# Editing a nanobody against a DUF2203 protein

An aspartate sits in a loop of our target, a bacterial DUF2203 family protein, just before a helix that opens with leucine and proline. It is part of a site built from helices, loops and strands, and facing that site is a 126-residue nanobody.

The target sequence: MNPGATGEATLARQRFHKLFSAEEANQLLPRLQILIRELQVQANALRERIRELARADERLRGLDLPEVLERYPELAPLAARMSELAAEIESTGGLLKDIDLGLVDFPFEIGETGDGEVEIGFLCWQYGEPNIVAWHPLGDGFAGRRPLPGASKVYLN

The starting nanobody: QVQLQESGGGLVQAGGSLRLSCAASGNTYNINAMGWYRQAPGKERELVASIISLGWTAYADSVKGRFTISRDNAKNTVYLQMNSLKPEDTAVYYCAAAEGFAKWLLFGKEKSYDYWGQGTQVTVSS

Computed backbone of the complex, before any changes:
């Protein structure tokens, strides 16, 4: 028995409140499409406002985003809306990985190891995909995603 | 629940280079922002560079063109490549990380980060 492998699976299970089936995750996608679209709109609006302000205040280019928001509280409604959308996405149990690419991961059970431990991976979805067709292991990201057996893209809209 | 460990600090002559690393361990999967801060003796801690999944990097004016932040998601590690080092870059360099987007967007600069490393000393001799 490999103690490191057993310990990693146990720690991964402790990290996640919910494990998904593909069916459960797919049921969330209509809602997530809406939330991700709105989040991207708000993020782009925030970027535009900061770019406009930076023409008159070059110091903004050196500031972290929270520092920019402290300096220009008039941006607070955009930041608050983004925070609300992120919290709503995160409340599904999905893990928001990239706003611009629209990436959401869903923890799921790959299978059991030979000693009965649960092996965890991530169902991997990108905004615009009609259903989940890929997954990746715990050390990988979107670039390392692999086809989910038996799944194919189904474009109904 | 996340631990950050800096490495790569040390003594270097002016004009030299160093690469700082910050390895994150523990429950790191939902870390969406990482950054480097530094503090020289008698001065307040200041942002050096940050990187987030929003596609955003930021650099202090004093380091632009010389320092580059990057992230290796597979290793849960962030790097700060420091080139053309100057004596005024001498400081303790701290790694910082934030979990999720919701809370990170609402707080001030240092309060935006949930986790901090112990720091690594960088000394640039003239």
């Amino acid at each position: 028995m490999n103690p490191g492998a057993t310990g990693e699976a146990t720690l991964a299970r402790q990290r996640f409140h919910k494990l998904f089936s593909a069916e459960e995750a797919n049921q969330l996608l209509p809602r997530l499409q809406i939330l991700i679209r709105e989040l991207q709109v708000q993020a782009n609006a925030l970027r535009e406002r900061i770019r406009e302000l930076a023409r008159a205040d070059e110091r903004l280019r050196g500031l972290d985003l929270p520092e920019v928001l402290e300096r220009y509280p008039e941006l607070a409604p955009l930041a608050a809306r983004m925070s609300e959308l992120a919290a709503e996405i995160e409340s599904t149990g999905g893990l928001l990985k990239d706003i611009d690419l629209g990436l959401v991961d869903f923890p799921f059970e790959i299978g059991e190891t030979g000693d009965g431990e649960v092996e965890i991976g991530f169902l991997c979805w990108q905004y615009g995909e009609p259903n989940i067709v890929a997954w990746h292991p715990l050390g990988d990201g979107f670039a390392g995603r692999r086809p989910l057996p038996g799944a194919s893209k189904v474009y109904l809209n | 629940q996340v631990q950050l460990q800096e490495s790569g600090g040390g003594l270097v002559q002016a004009g030299g280079s160093l690469r700082l690393s910050c390895a994150a361990s523990g429950n790191t999967y939902n870390i969406n922002a990482m950054g480097w801060y530094r503090q020289a003796p008698g001065k307040e801690r200041e942002l050096v560079a940050s990187i987030i999944s929003l596609g955003w990097t930021a650099y202090a004016d004093s380091v632009k063109g010389r320092f580059t932040i990057s992230r290796d998601n597979a290793k849960n590690t962030v790097y700060l490549q420091m080139n053309s080092l100057k004596p005024e870059d001498t400081a303790v360099y701290y790694c910082a990380a934030a979990e999720g987007f919701a809370k990170w967007l609402l707080f001030g600069k240092e309060k935006s980060y949930d986790y901090w490393g112990q720091g690594t000393q960088v000394t640039v001799s003239s």

Every structure and binding change here is a computer's prediction, with no experiment behind it. Residues are numbered sequentially along each chain, not by an antibody scheme. Each mutant is made from the incumbent, the best design so far, and compared with it.

## 1. Y59S

The nanobody's Tyr59, in CDR2, only grazes the target's Arg61 and Gly62. Shrinking it to serine is predicted to impair binding, so the starting design remains the incumbent. The mutant has no reliable placement on the target, and the tyrosine's faint contacts do little to explain why.

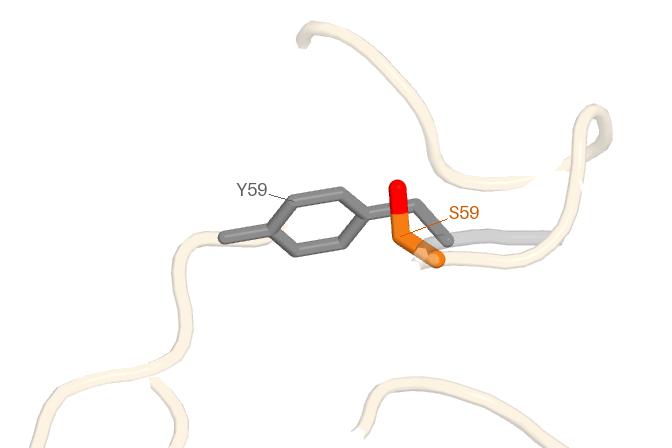
Y59S overlaid on the earlier pose, with the old side chain gray, the new one orange, and no target residue (blue in other close-ups) near enough to draw. Here and below, any dashes link polar atoms that lie close in one sampled model; the text follows the consensus of the predictions, so the two can differ.

## 2. Y29H

Tyr29 of CDR1 rests against the target's Leu95, Lys97, Asp105 and Phe122, hydrogen-bonding to Asp105 and, through backbone, to Lys97. Histidine brings a predicted loss and is dropped. The binding geometry becomes uncertain; perhaps the shorter ring cannot reproduce tyrosine's fit against these strands.

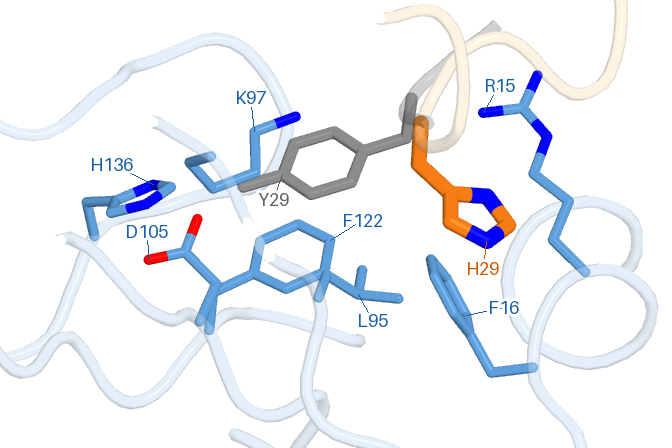
Y29H overlaid on the earlier pose, near target residues including Leu95, Lys97, Asp105 and Phe122.

## 3. Y59S/A98S

The lightly engaged Tyr59 again becomes serine, now along with CDR3's Ala98, which has no lasting contact with the target. The pair is predicted to boost binding and becomes the incumbent.

The nanobody shifts, and Ser59 hydrogen-bonds to the target's Asp64 through both backbone and side chain. The nanobody's Lys64 gains a salt bridge to that aspartate, while its Trp104 picks up the target's Ala79 and a hydrogen bond to Ser83. Ser98 makes no steady contact, yet Y59S alone was unfavorable, so Ser98 may help indirectly by shaping CDR3.

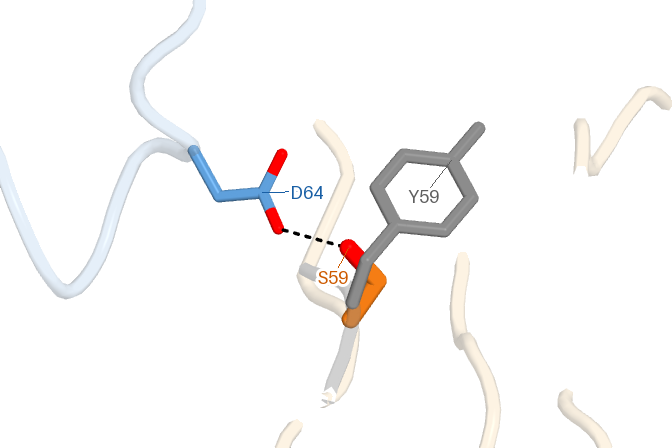
Y59S beside the target's Asp64, with the old binder overlaid on the new pose.

## 4. Y29M/K109Q

In the shifted pose, Tyr29 lies against the target's Phe16, Phe122 and Leu138, with a backbone hydrogen bond to Lys97. CDR3's Lys109 has no persistent partner. The predicted effect is positive, and both edits are kept.

Met29 retains the backbone bond and nestles against Lys97, Phe122 and His136, while Gln109 stays unengaged. Methionine's flexibility may suit this patch, but removing the charge at 109 could also contribute.

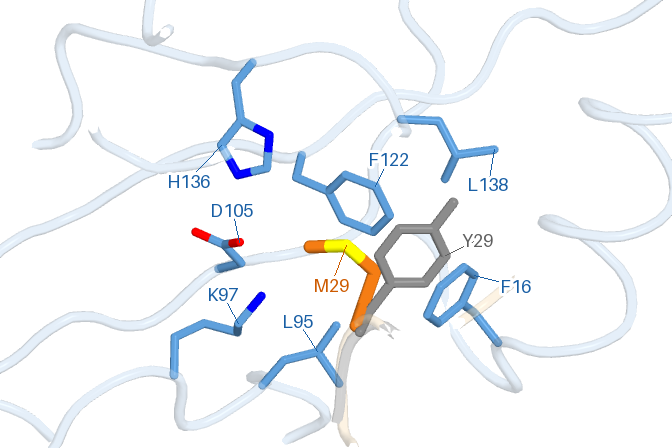
Y29M among target residues including Phe16, Lys97, Phe122, His136 and Leu138.

## 5. M29F/N30D

Met29 touches the target's Lys97, Phe122 and His136, and its neighbor Asn30 leans on Leu95. Predicted binding is essentially unchanged, so the incumbent stays.

Phe29 keeps the backbone bond to Lys97 and meets Phe16, Leu95, Phe122 and Leu138, while Asp30 only brushes the surface. Elsewhere, the nanobody's Phe101 gains contact with Leu96, and its Tyr115 loses a hydrogen bond to Arg15. These changes may simply cancel.

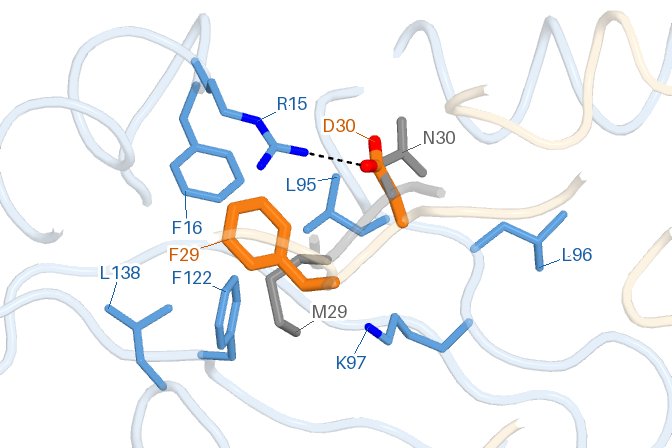
M29F/N30D near target residues including Arg15, Phe16, Leu95, Lys97 and Phe122.

## 6. G100L/Y115F

In CDR3, Gly100 skims the target's Glu90, and Tyr115 hydrogen-bonds to Arg15. The result is a large predicted loss, with no dependable pose, and neither edit is kept. Leucine may crowd a loop that relies on glycine's flexibility, and phenylalanine lacks tyrosine's hydroxyl. Either could be responsible.

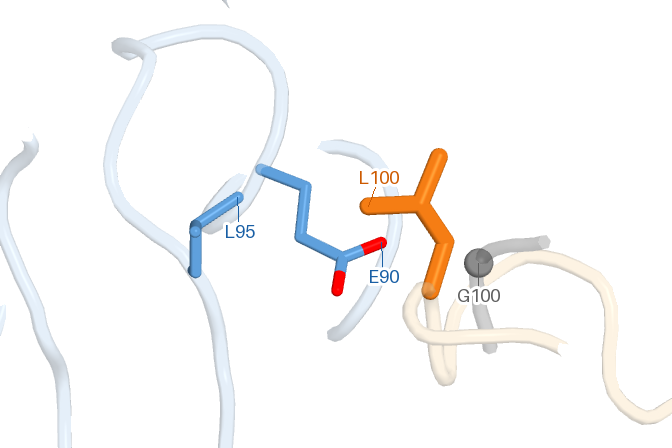
G100L near the target's Glu90 and Leu95.

## 7. T57V/S59Y

The nanobody's Thr57 and Ser59 both hydrogen-bond to the target's Asp64, and Thr57 also pairs backbone to backbone with Leu65. This mutant is predicted to diminish binding sharply and is set aside. Its position on the target is unresolved. Valine has threonine's shape without its hydroxyl, and tyrosine holds its hydroxyl much farther out than serine, so both could disrupt the bonding around Asp64.

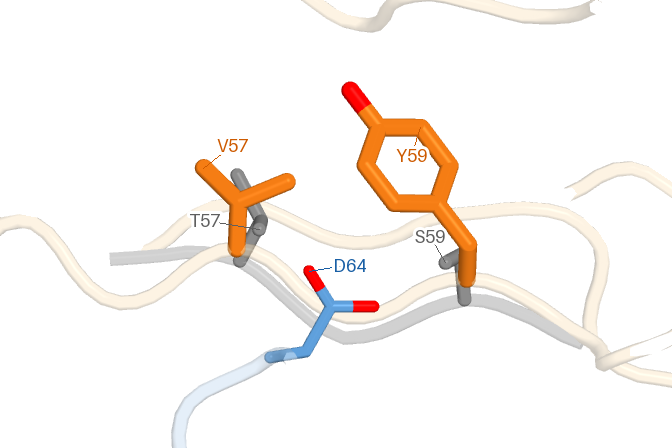
T57V/S59Y overlaid on the earlier pose, beside the target's Asp64.

## 8. W56M/F101Y

CDR2's Trp56 sits against the target's Leu46, Arg47, Leu65 and Met82. CDR3's Phe101 contacts Met82, Ala86 and Ile99, with a backbone hydrogen bond to Glu90. The predicted effect is strongly negative, leaving the incumbent in place. No trustworthy complex emerges. Methionine may underfill the tryptophan's space, or the added hydroxyl at 101 may be unwelcome among nonpolar neighbors.

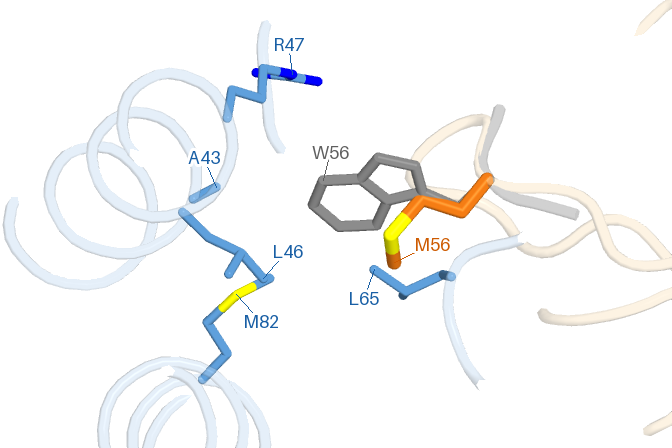
W56M overlaid on the earlier pose, among the target's Ala43, Leu46, Arg47, Leu65 and Met82.

## 9. S59Y

Here only Ser59, hydrogen-bonded to the target's Asp64, reverts to tyrosine. Binding is predicted to be greatly impaired, and serine stays. The pose is again uncertain. Tyrosine was preferable in the starting design, but the shifted arrangement seems to need a small residue here. This edit could account for mutant 7 by itself, leaving the effect of T57V unknown.

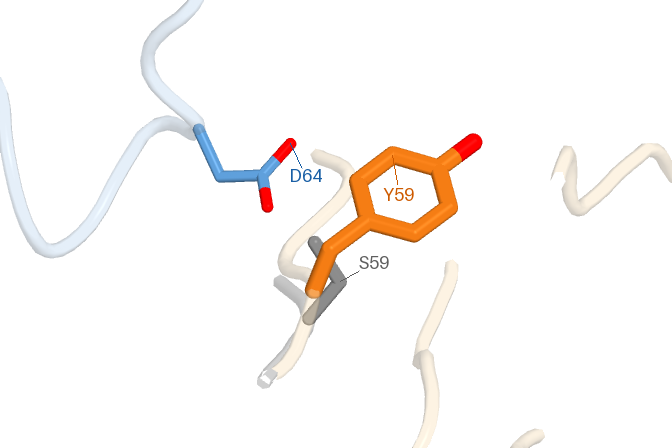
S59Y overlaid on the earlier pose, next to the target's Asp64.

## 10. W104F/F107V

CDR3's Trp104 lies against the target's Leu65, Ala79, Met82 and Ser83, and hydrogen-bonds to Ser83. Nearby, Phe107 covers Leu65 and Pro66. A steep predicted loss rules the pair out, and the mutant finds no convincing placement. Both edits remove nonpolar surface, and phenylalanine lacks tryptophan's ring NH donor, so lost packing and lost hydrogen bonding are both plausible causes.

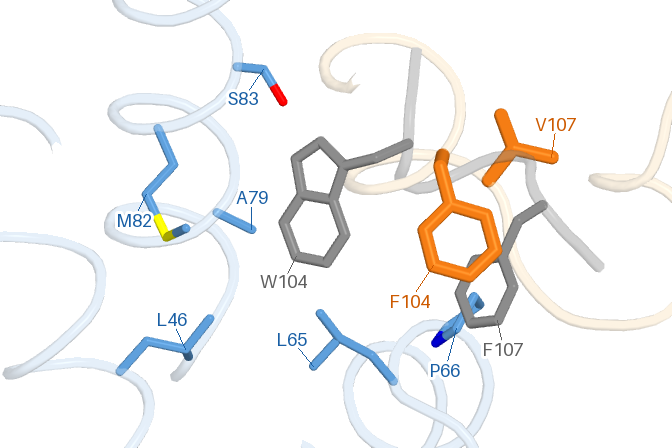
W104F/F107V among target residues including Leu65, Pro66, Ala79, Met82 and Ser83.

## 11. S59Q

Glutamine replaces Ser59, the partner of the target's Asp64. It is predicted to diminish binding severely and is discarded. With no reliable geometry to inspect, a reasonable inference is that polarity is not enough: glutamine can donate hydrogen bonds, but may be too long for the space.

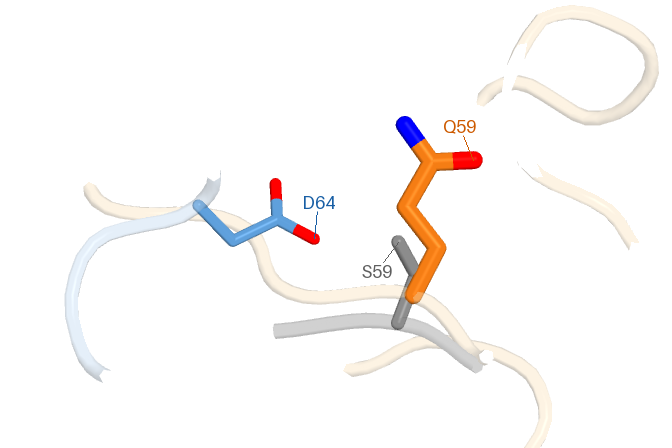
S59Q overlaid on the earlier pose, by the target's Asp64.

## 12. M29D

Met29 lies against the target's Lys97, Phe122 and His136, with a backbone hydrogen bond to Lys97. Aspartate gives a predicted gain, making this the new incumbent.

Asp29 forms a salt bridge with Lys97 and touches Leu95, Asp105 and Phe122, while the nanobody's Gln1 now reaches Arg15. Attraction to the lysine probably outweighs repulsion from the nearby Asp105. A patch that accepts nonpolar side chains can still offer a useful charge.

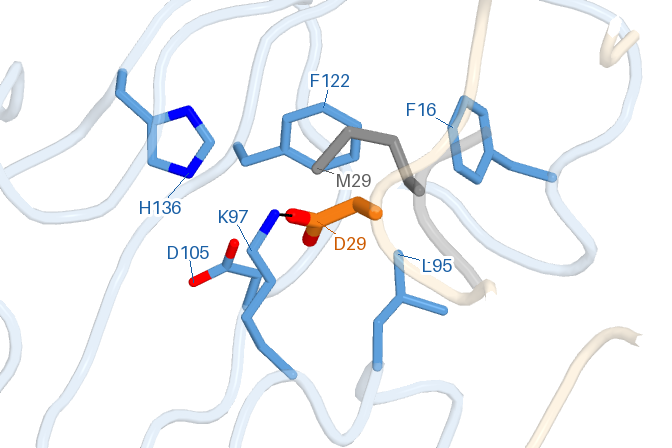
M29D among target residues including Leu95, Lys97, Asp105 and Phe122.

## 13. A58D

CDR2's Ala58 rests on the target's Pro66. Aspartate is predicted to impair binding heavily, so alanine stays. The mutant has no well-defined pose. The edit likely pushes a charge against the nonpolar proline ring, close to the already negative Asp64.

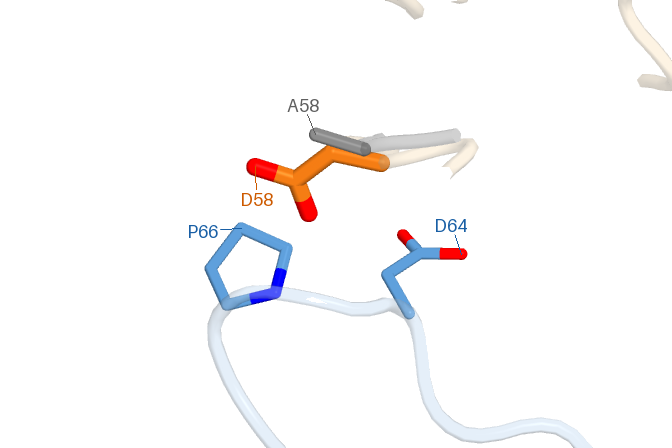
A58D overlaid on the earlier pose, near the target's Asp64 and Pro66.

## 14. D29Y/S59Y

Both original tyrosines return, replacing Asp29, salt-bridged to the target's Lys97, and Ser59, hydrogen-bonded to Asp64. The predicted loss is large, and the incumbent holds.

Tyr29 contacts Phe16, Leu95 and Phe122 and makes a backbone bond to Lys97, but Tyr59 hardly reaches Asp64. The nanobody also loses its Lys64 salt bridge to Asp64, its Gln1 contact with Arg15 and its Asn27 contact with Phe16. Both ends of the interface appear to loosen, though S59Y was already very costly alone.

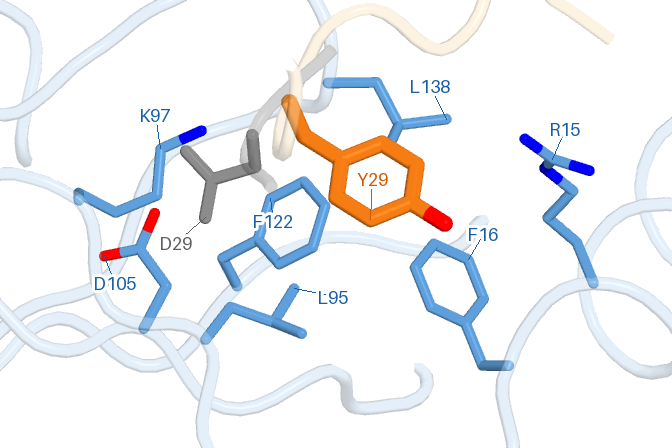
D29Y among target residues including Phe16, Leu95, Lys97 and Phe122.

## 15. S59T/G100A

Ser59, bonded to the target's Asp64, and Gly100, at the fringe of Glu90, each gain a methyl group. The predicted effect is sharply negative, and neither edit is adopted. No credible pose results. Threonine keeps a hydroxyl, but its branch may crowd Asp64, or alanine may strain CDR3. The pairing cannot separate these explanations.

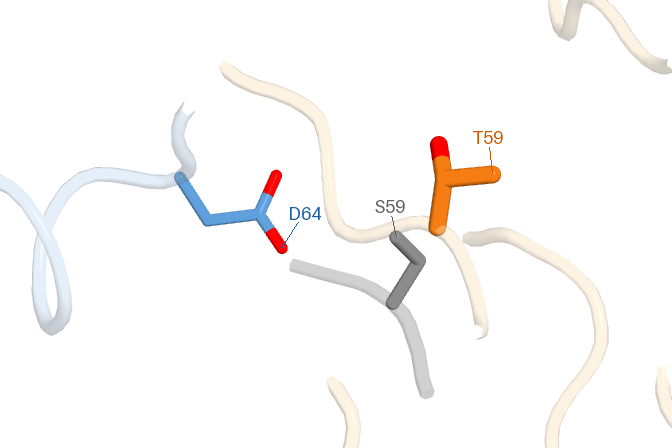
S59T beside the target's Asp64.

## The resulting design

The best design overall is mutant 12, carrying Y29D/Y59S/A98S/K109Q. It shows a large predicted gain over the start, with moderate confidence in the modelled interface.

Its sequence: QVQLQESGGGLVQAGGSLRLSCAASGNTDNINAMGWYRQAPGKERELVASIISLGWTASADSVKGRFTISRDNAKNTVYLQMNSLKPEDTAVYYCAASEGFAKWLLFGQEKSYDYWGQGTQVTVSS

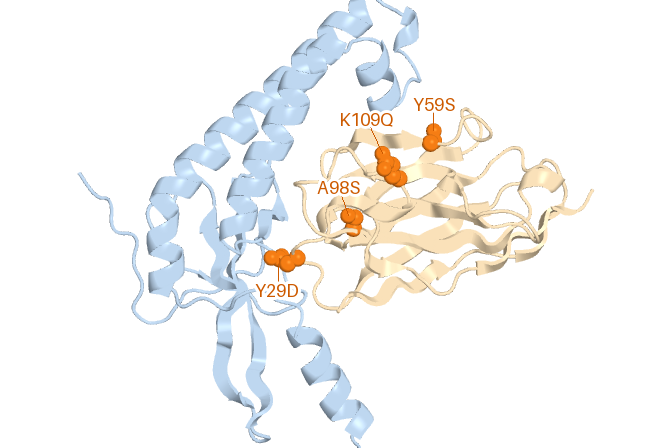
The final complex, with the target pale blue, the binder pale orange and side chains that differ from the start as orange spheres.

## What this target wants

The predictions favor small polar residues around the target's Asp64. The nanobody's Thr57 and Ser59 hydrogen-bond to it, and Lys64 adds salt bridges to both Asp64 and Glu67. Serine at 59 is favored in designs that also carry Ser98, where tyrosine and glutamine are costly. Next door, the target's Pro66 is better met by alanine at 58 than by aspartate.

Across the target's helices, large aromatic side chains carry the modelled packing: Trp56, Phe101, Trp104 and Phe107. Altering them, or enlarging Gly100, is best avoided, although these positions were only changed in paired edits.

On the target's strands, the predictions favor aspartate at the nanobody's position 29, paired with Lys97. Methionine and phenylalanine appear tolerated there, while histidine was unfavorable in the starting design.